# A nanobody against lactoylglutathione lyase and related lyase

The target is a Pseudomonadota protein annotated as lactoylglutathione lyase and related lyase, possibly one domain of it: MRIEHVNLIVTDIDASIRFYQAAMPHWSVRASGEMDWYGRHRHWVHFGDDYHYLTLNDHGDGRDRLQLMHQVGVAHVGIEISSVDQLLERMEQAGYTPHQQGKGDERQNAYFLDPDGTEIEFVQYFSDQPDVRNR

The starting nanobody, numbered sequentially along its chain: QVQLVETGGGLVQAGGSLRLSCAASGNFFNFAVMGWFRQAPGKQRELVAAITINGRITYADSVKGRFTISRDNTKGSVYLQMNSLKPEDTAVYYCAARGTTRWGLSIYYWGRGTQVTVSS

Predicted structure:
Amino acid sequence: MRIEHVNLIVTDIDASIRFYQAAMPHWSVRASGEMDWYGRHRHWVHFGDDYHYLTLNDHGDGRDRLQLMHQVGVAHVGIEISSVDQLLERMEQAGYTPHQQGKGDERQNAYFLDPDGTEIEFVQYFSDQPDVRNR
Amino acid sequence: QVQLVETGGGLVQAGGSLRLSCAASGNFFNFAVMGWFRQAPGKQRELVAAITINGRITYADSVKGRFTISRDNTKGSVYLQMNSLKPEDTAVYYCAARGTTRWGLSIYYWGRGTQVTVSS
Repeated sequence: MRIEHVNLIVTDIDASIRFYQAAMPHWSVRASGEMDWYGRHRHWVHFGDDYHYLTLNDHGDGRDRLQLMHQVGVAHVGIEISSVDQLLERMEQAGYTPHQQGKGDERQNAYFLDPDGTEIEFVQYFSDQPDVRNR
Repeated sequence: QVQLVETGGGLVQAGGSLRLSCAASGNFFNFAVMGWFRQAPGKQRELVAAITINGRITYADSVKGRFTISRDNTKGSVYLQMNSLKPEDTAVYYCAARGTTRWGLSIYYWGRGTQVTVSS
């Protein structure tokens, strides 16, 4: 069993797509639609590759949960990628700045906020062995 | 150790302006979120304004249109321009920041606060 997808409620789907496509250039919209939900016009997309995706929904307004205090909820979402160095180059060219990054013997990672303030960790592991990956 | 240091507080007449500054001591930092809280005597500490590393801004309703938050990511600094000050803005103003460790732990930093007093 695995985490199959994450559903994000966002203020602007196109802004979210620009962010996630900068990080994962081979991702695209795999499905989309719209509906009238109790008087609100709602759009949704599935954004990903053949195997992995995010769901983006635009029916939200306001802001993400404030992250300056200890609050219950999702802290961040982790996405495994093949190269953090290449991700950092793509993200810099797109105008996105990480607020944390690091490299150790077992992994390299970088943390970004998406357009709505959702924290995303991009991580590269240097081994497939569980006891090395989990150090 | 990261330490947040506020400056720019003081006494001002109603209708006046102040600019608060906050900087991380020692090193430049990319904080995910920086912001300002305030606490008036006998009241709970409340959010005034916050700004993310991407420039997304949140204001408390009571300060919208009067206060402006900004940050300088290269200096690890956050600023609060306070215009049209009212006596009810009197409080200790605290700088706050959220960082993330390389192991994914959220770390919260607070300054010691700076007094803002608005006389009628």

All structures and outcomes here are computed, and only experiments could confirm them.

## CDR2 and the surrounding contacts

The first variant combines the nanobody mutations Val33Thr, Asn54Asp and Tyr108Gly, and ranks far worse than the starting design, which remains the incumbent. Originally, Val33 rests on target Leu68, Asn54 hydrogen-bonds to the backbone of target Leu113, and Tyr108 covers target Leu68, Met69 and His70. The variant cannot be placed reliably. Lost hydrophobic contact may contribute, but no mutation can be singled out.

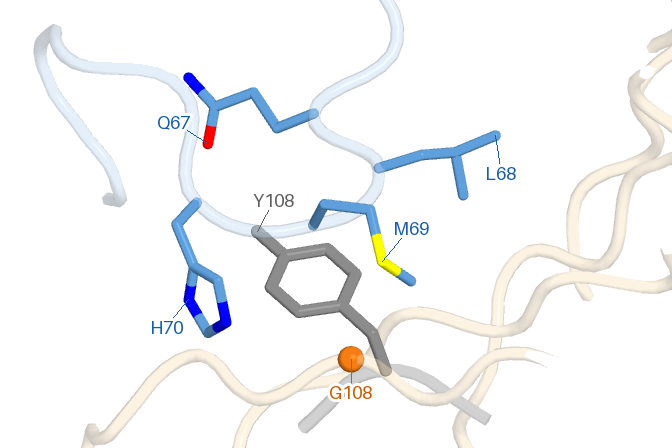
Tyr108Gly beside target Leu68, Met69 and His70, with the old side chain gray, the new one orange and target residues blue. Only one of the repeated predictions is pictured each time, with dashes for its possible hydrogen bonds; the discussion ignores those that don't recur across predictions.

Asn54Lys, alone in CDR2, is a large predicted loss. No dependable pose emerges, but a long, charged lysine plausibly cannot reproduce the short amide's hydrogen bond to the backbone of target Leu113.

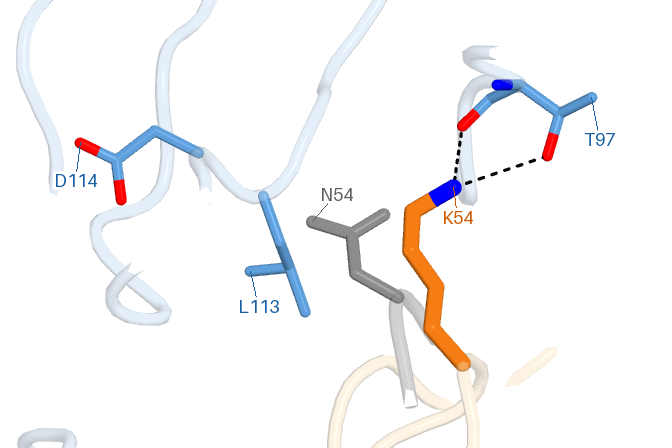
Asn54Lys near target Thr97, Leu113 and Asp114.

Thr58Asp is predicted to be harmless but no improvement, so the incumbent stays. Threonine lies against target Arg63, whereas aspartate forms a salt bridge with it and touches target Leu66. Binder Asp61 also pairs with that arginine, and binder Ala50 meets the leucine. However, binder Lys64 now sits near the arginine, and repulsion may offset the gains.

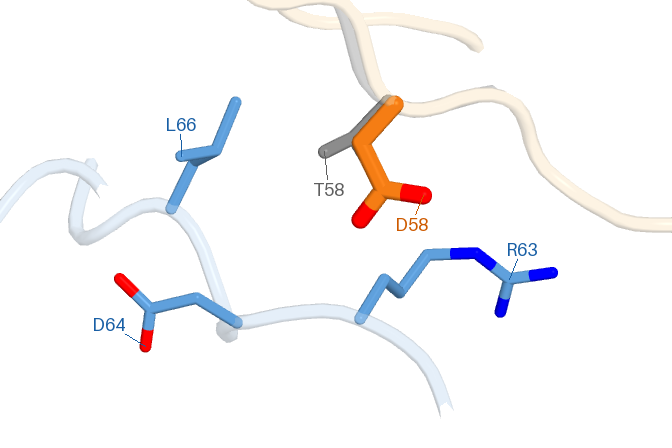
Thr58Asp with target Arg63, Asp64 and Leu66.

Together, Ala32Ile, Ile53Val and Gly104Pro come out far behind in the prediction. In the incumbent, Ala32 and Ile53 both contact target His99 and Leu113, while the Gly104 backbone hydrogen-bonds to target Tyr111. Isoleucine could crowd position 32, and proline restricts the backbone and lacks an amide hydrogen. Without a trustworthy model, both explanations remain conjecture.

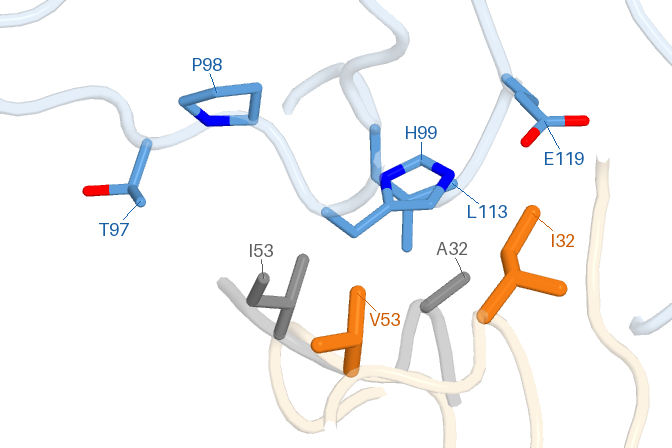
Ala32Ile and Ile53Val around target Thr97, His99 and Leu113.

The variant carrying Arg56Asp, Thr100Ser and Tyr108Ala ranks worse, and its placement is uncertain. Binder Arg56 originally hydrogen-bonds to the backbones of target Gly62 and Asp116, so an aspartate here might face repulsion from the latter. The other mutations remove a methyl group near target Tyr111 and the ring over target Leu68. Their separate costs are unknown.

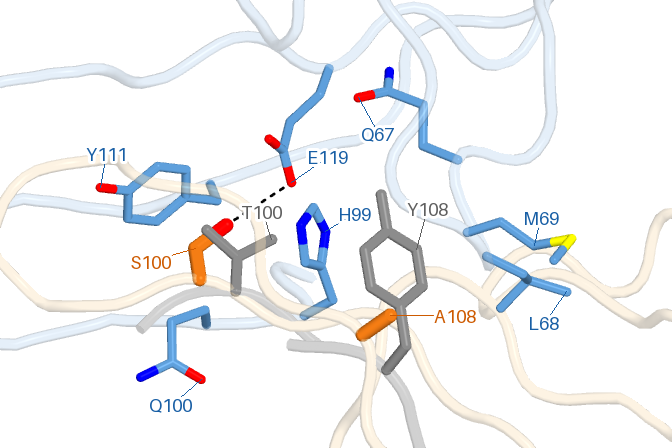
Thr100Ser and Tyr108Ala among target Leu68, Met69, Tyr111 and Glu119.

## CDR3 along the target's strands and Leu68 loop

Arg102Gly is predicted to be very harmful. The binder's arginine hydrogen-bonds through its backbone to target Asn109 and Tyr111. Glycine could in principle do the same, yet no convincing complex results. Its flexibility may leave CDR3 less able to hold the required shape.

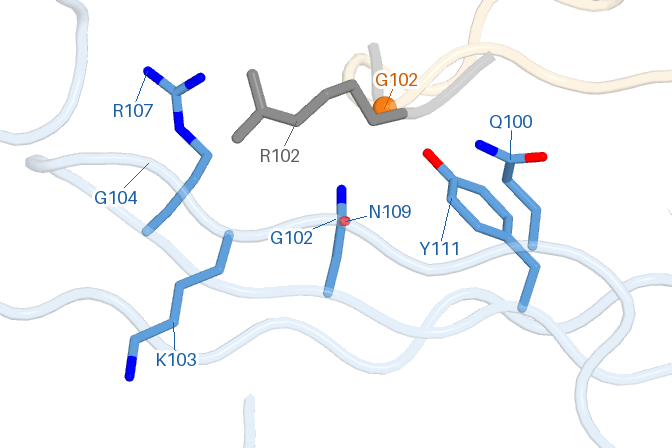
Arg102Gly beside target Arg107, Asn109 and Tyr111.

Tyr108Met leaves the prediction about level and is not adopted. Methionine keeps the contact with target Leu68 but gives up those with Met69 and His70, including a hydrogen bond to the Met69 backbone. Meanwhile, binder Arg98 reaches target Leu68, and binder Arg56 bonds to the backbone of target Pro115. These additions may compensate, or covering the leucine may be this position's main job.

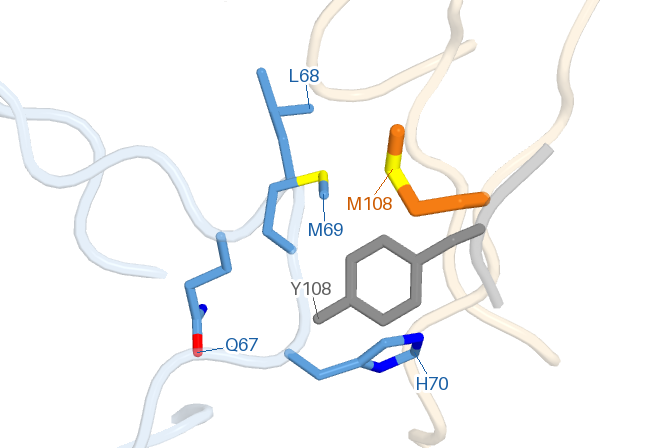
Tyr108Met against target Gln67, Leu68, Met69 and His70.

With Arg102Leu, the design ranks about the same, and arginine stays. Leucine preserves the backbone hydrogen bonds to target Asn109 and Tyr111 and adds packing along target Gln100, Gln101 and Gly102, without net benefit. Set beside the glycine result, this suggests that binder position 102 needs a side chain to support the loop but can do without positive charge.

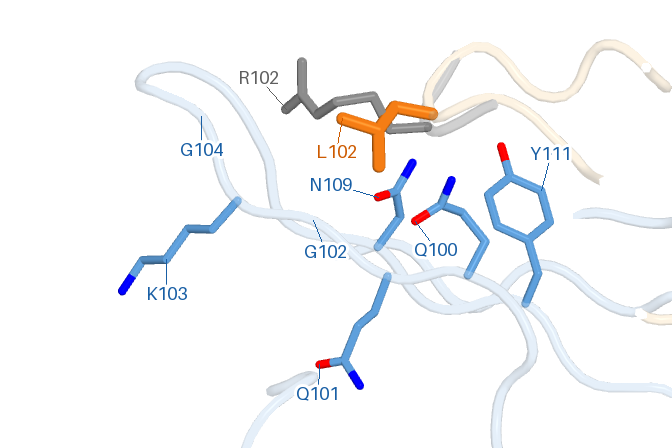
Arg102Leu along target Gln100, Gln101, Gly102, Asn109 and Tyr111.

Arg98His brings a predicted loss. The binder's arginine forms a salt bridge with target Glu119 and hydrogen-bonds to the backbone of target Gln67. Histidine, shorter and mostly neutral, probably cannot span these partners, although its own contacts are unresolved.

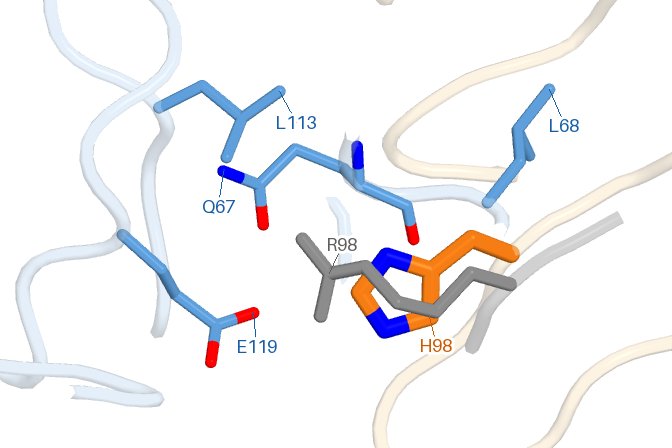
Arg98His with target Gln67, Leu68 and Glu119.

## CDR1 and CDR3 around target His99 and Tyr111

Ala32Gly comes out ahead in the prediction and gives a new incumbent. Alanine sits against target His99 and Leu113, while glycine only grazes them. Reduced contact does not itself explain the gain, though removing the methyl group may let CDR1 settle differently.

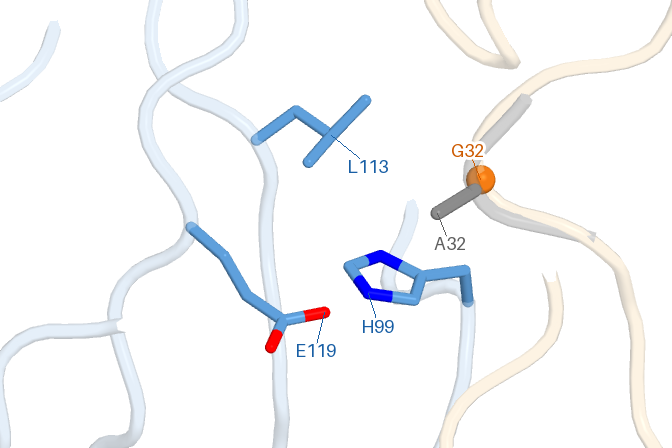
Ala32Gly facing target His99, Leu113 and Glu119.

On this Gly32 background, Thr100Ile ranks worse and is dropped. The threonine hydroxyl hydrogen-bonds to target His99 and Glu119. Isoleucine retains the backbone bond to target Gln100 and lies against that residue and Tyr111, but has no hydroxyl to offer. Binder Phe29 also loses its packing along target His99, Gln100 and Gln101. Either loss could account for the result.

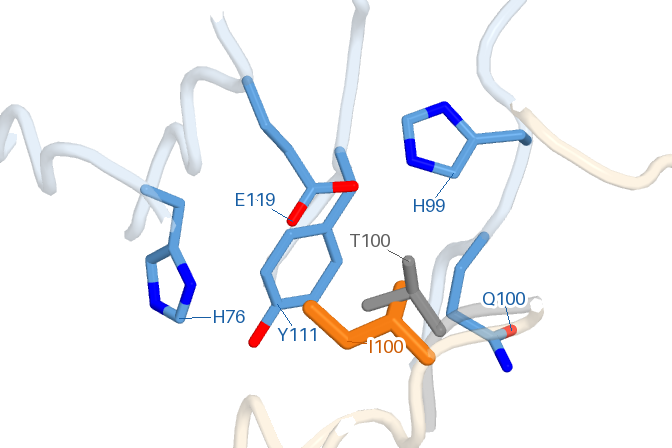
Thr100Ile among target His99, Gln100, Tyr111 and Glu119.

Combining Gly32Ser, Gly35Asp and Gly104Gln produces a large predicted loss. In the incumbent, Gly32 skims target His99 and Leu113, Gly35 lies at the edge of target Leu68, and the Gly104 backbone bonds to target Tyr111. The variant has no credible pose. A charge beside the leucine or extra bulk in CDR3 could be responsible, but the effects cannot be separated.

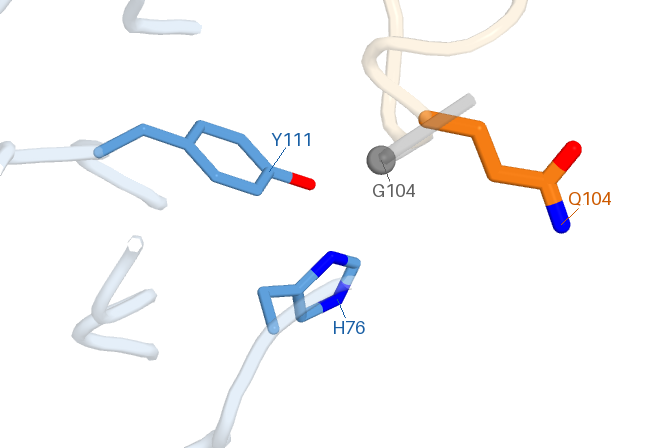
Gly104Gln near target His76 and Tyr111.

Phe31Gln falls far behind in the prediction. The binder's phenylalanine makes only glancing contact with target His99, and the variant cannot be positioned with confidence, so the contacts offer little explanation. The ring may instead support the fold of CDR1 in a way that polar glutamine cannot.

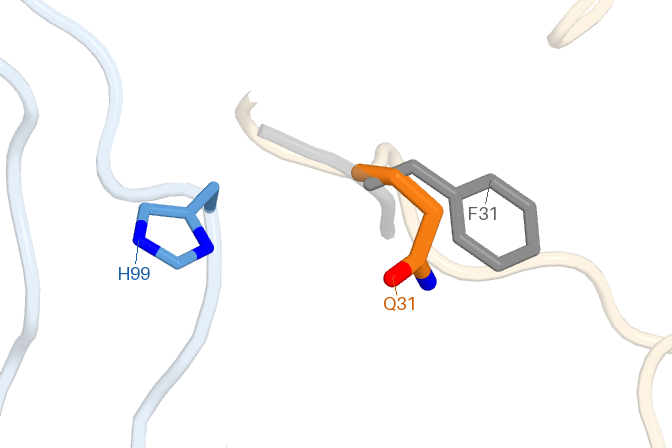
Phe31Gln beside target His99.

Introduced together, Thr100Ile, Arg102Phe and Trp103Tyr are predicted to be helpful, and all three enter the incumbent. Ile100 again trades its side-chain hydrogen bonds for packing on target Gln100. Phe102 keeps the backbone bonds to target Asn109 and Tyr111 while lying against target Gly102, Lys103, Arg107 and Asn109. Tyr103 only brushes target Arg107 and Tyr111, and binder Trp110 gains contact with target Met69.

When Thr100Ile stands alone, binder Arg102 ends up close to the like-charged target Arg107. A neutral ring may relieve that repulsion while adding contact surface. No variant isolates Phe102 or Tyr103, however, so the gain belongs to the combination.

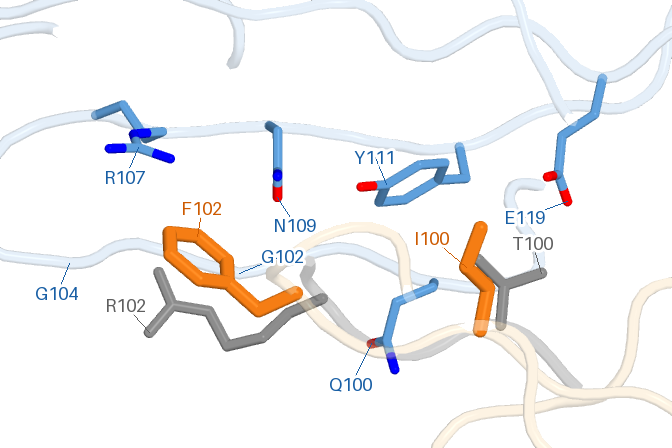
Arg102Phe and Thr100Ile with target Gln100, Gly102, Arg107, Asn109 and Tyr111.

Gly32Ser, now on its own, ranks better and is carried forward. Serine restores the packing against target His99 and Leu113 that glycine largely lacks, although binder Thr58, Tyr59 and Asp61 lose their contacts with target Arg63. Since glycine outranks alanine, filling space is unlikely to be the whole reason. A small polar group may suit the histidine's surroundings, or the altered CDR3 may change what fits.

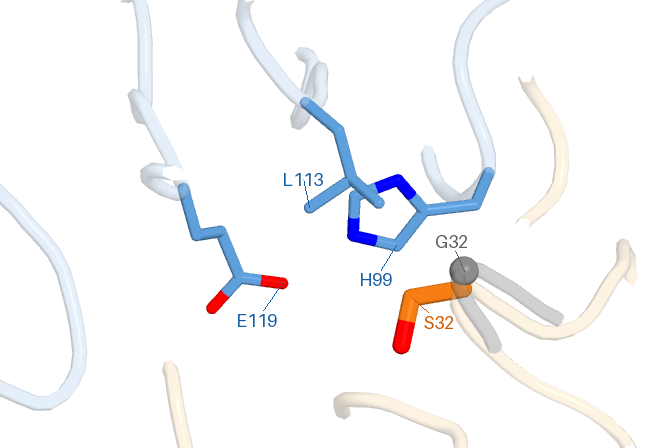
Gly32Ser facing target His99, Leu113 and Glu119.

Thr101Ser is neutral in the prediction, leaving the incumbent unchanged. Either residue scarcely meets target Gln100 and Tyr111, so the threonine methyl group appears to contribute little.

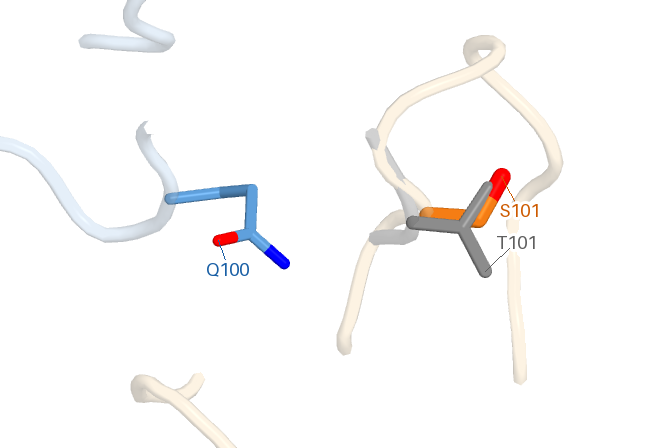
Thr101Ser next to target Gln100.

## The interface as a whole

The best design differs from the start by Ala32Ser, Thr100Ile, Arg102Phe and Trp103Tyr. It ranks far better than the starting nanobody, and its interface is modelled with moderate confidence.

Its sequence is: QVQLVETGGGLVQAGGSLRLSCAASGNFFNFSVMGWFRQAPGKQRELVAAITINGRITYADSVKGRFTISRDNTKGSVYLQMNSLKPEDTAVYYCAARGITFYGLSIYYWGRGTQVTVSS

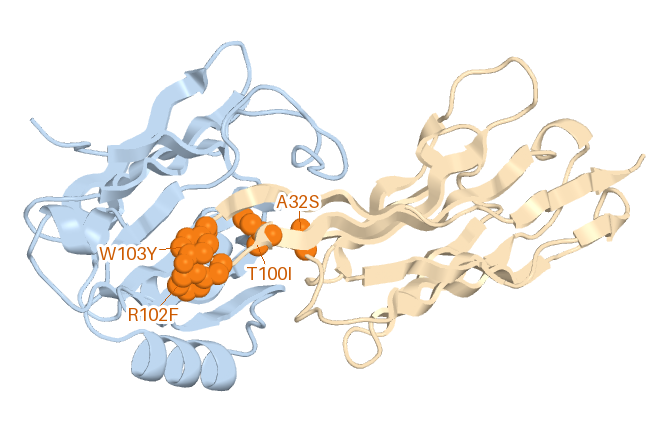
The final complex, with the target pale blue, the binder pale orange and side chains that differ from the start as orange spheres.

Along the target's strands, the predictions favor a CDR3 whose backbone at positions 100, 102 and 104 hydrogen-bonds to target Gln100, Asn109 and Tyr111. Binder position 102 does best with a substantial side chain, which need not be charged. Ile100, Phe102 and Tyr103 are favored as a set, whereas isoleucine alone ranks below threonine. Around target His99 and Leu113, the preferred binder has a small residue at 32, serine in the final context, along with hydrophobic Phe29 and Ile53 and the hydrogen-bonding amide of Asn54.

At the target's Leu68 loop, the favored design supplies hydrophobic cover from Val33, Phe37 and Tyr108, with methionine tolerated at 108. Binder Arg98 links this patch to target Glu119 through a long, positively charged side chain.

The predictions argue against glutamine at binder position 31, lysine at 54, histidine at 98 and glycine at 102. Bulk at 32, aspartate at 35 or 56, replacement of Gly104 and very small residues at 108 are also suspect, though only on the evidence of combined mutations. Extra salt bridges to target Arg63 bring no predicted advantage.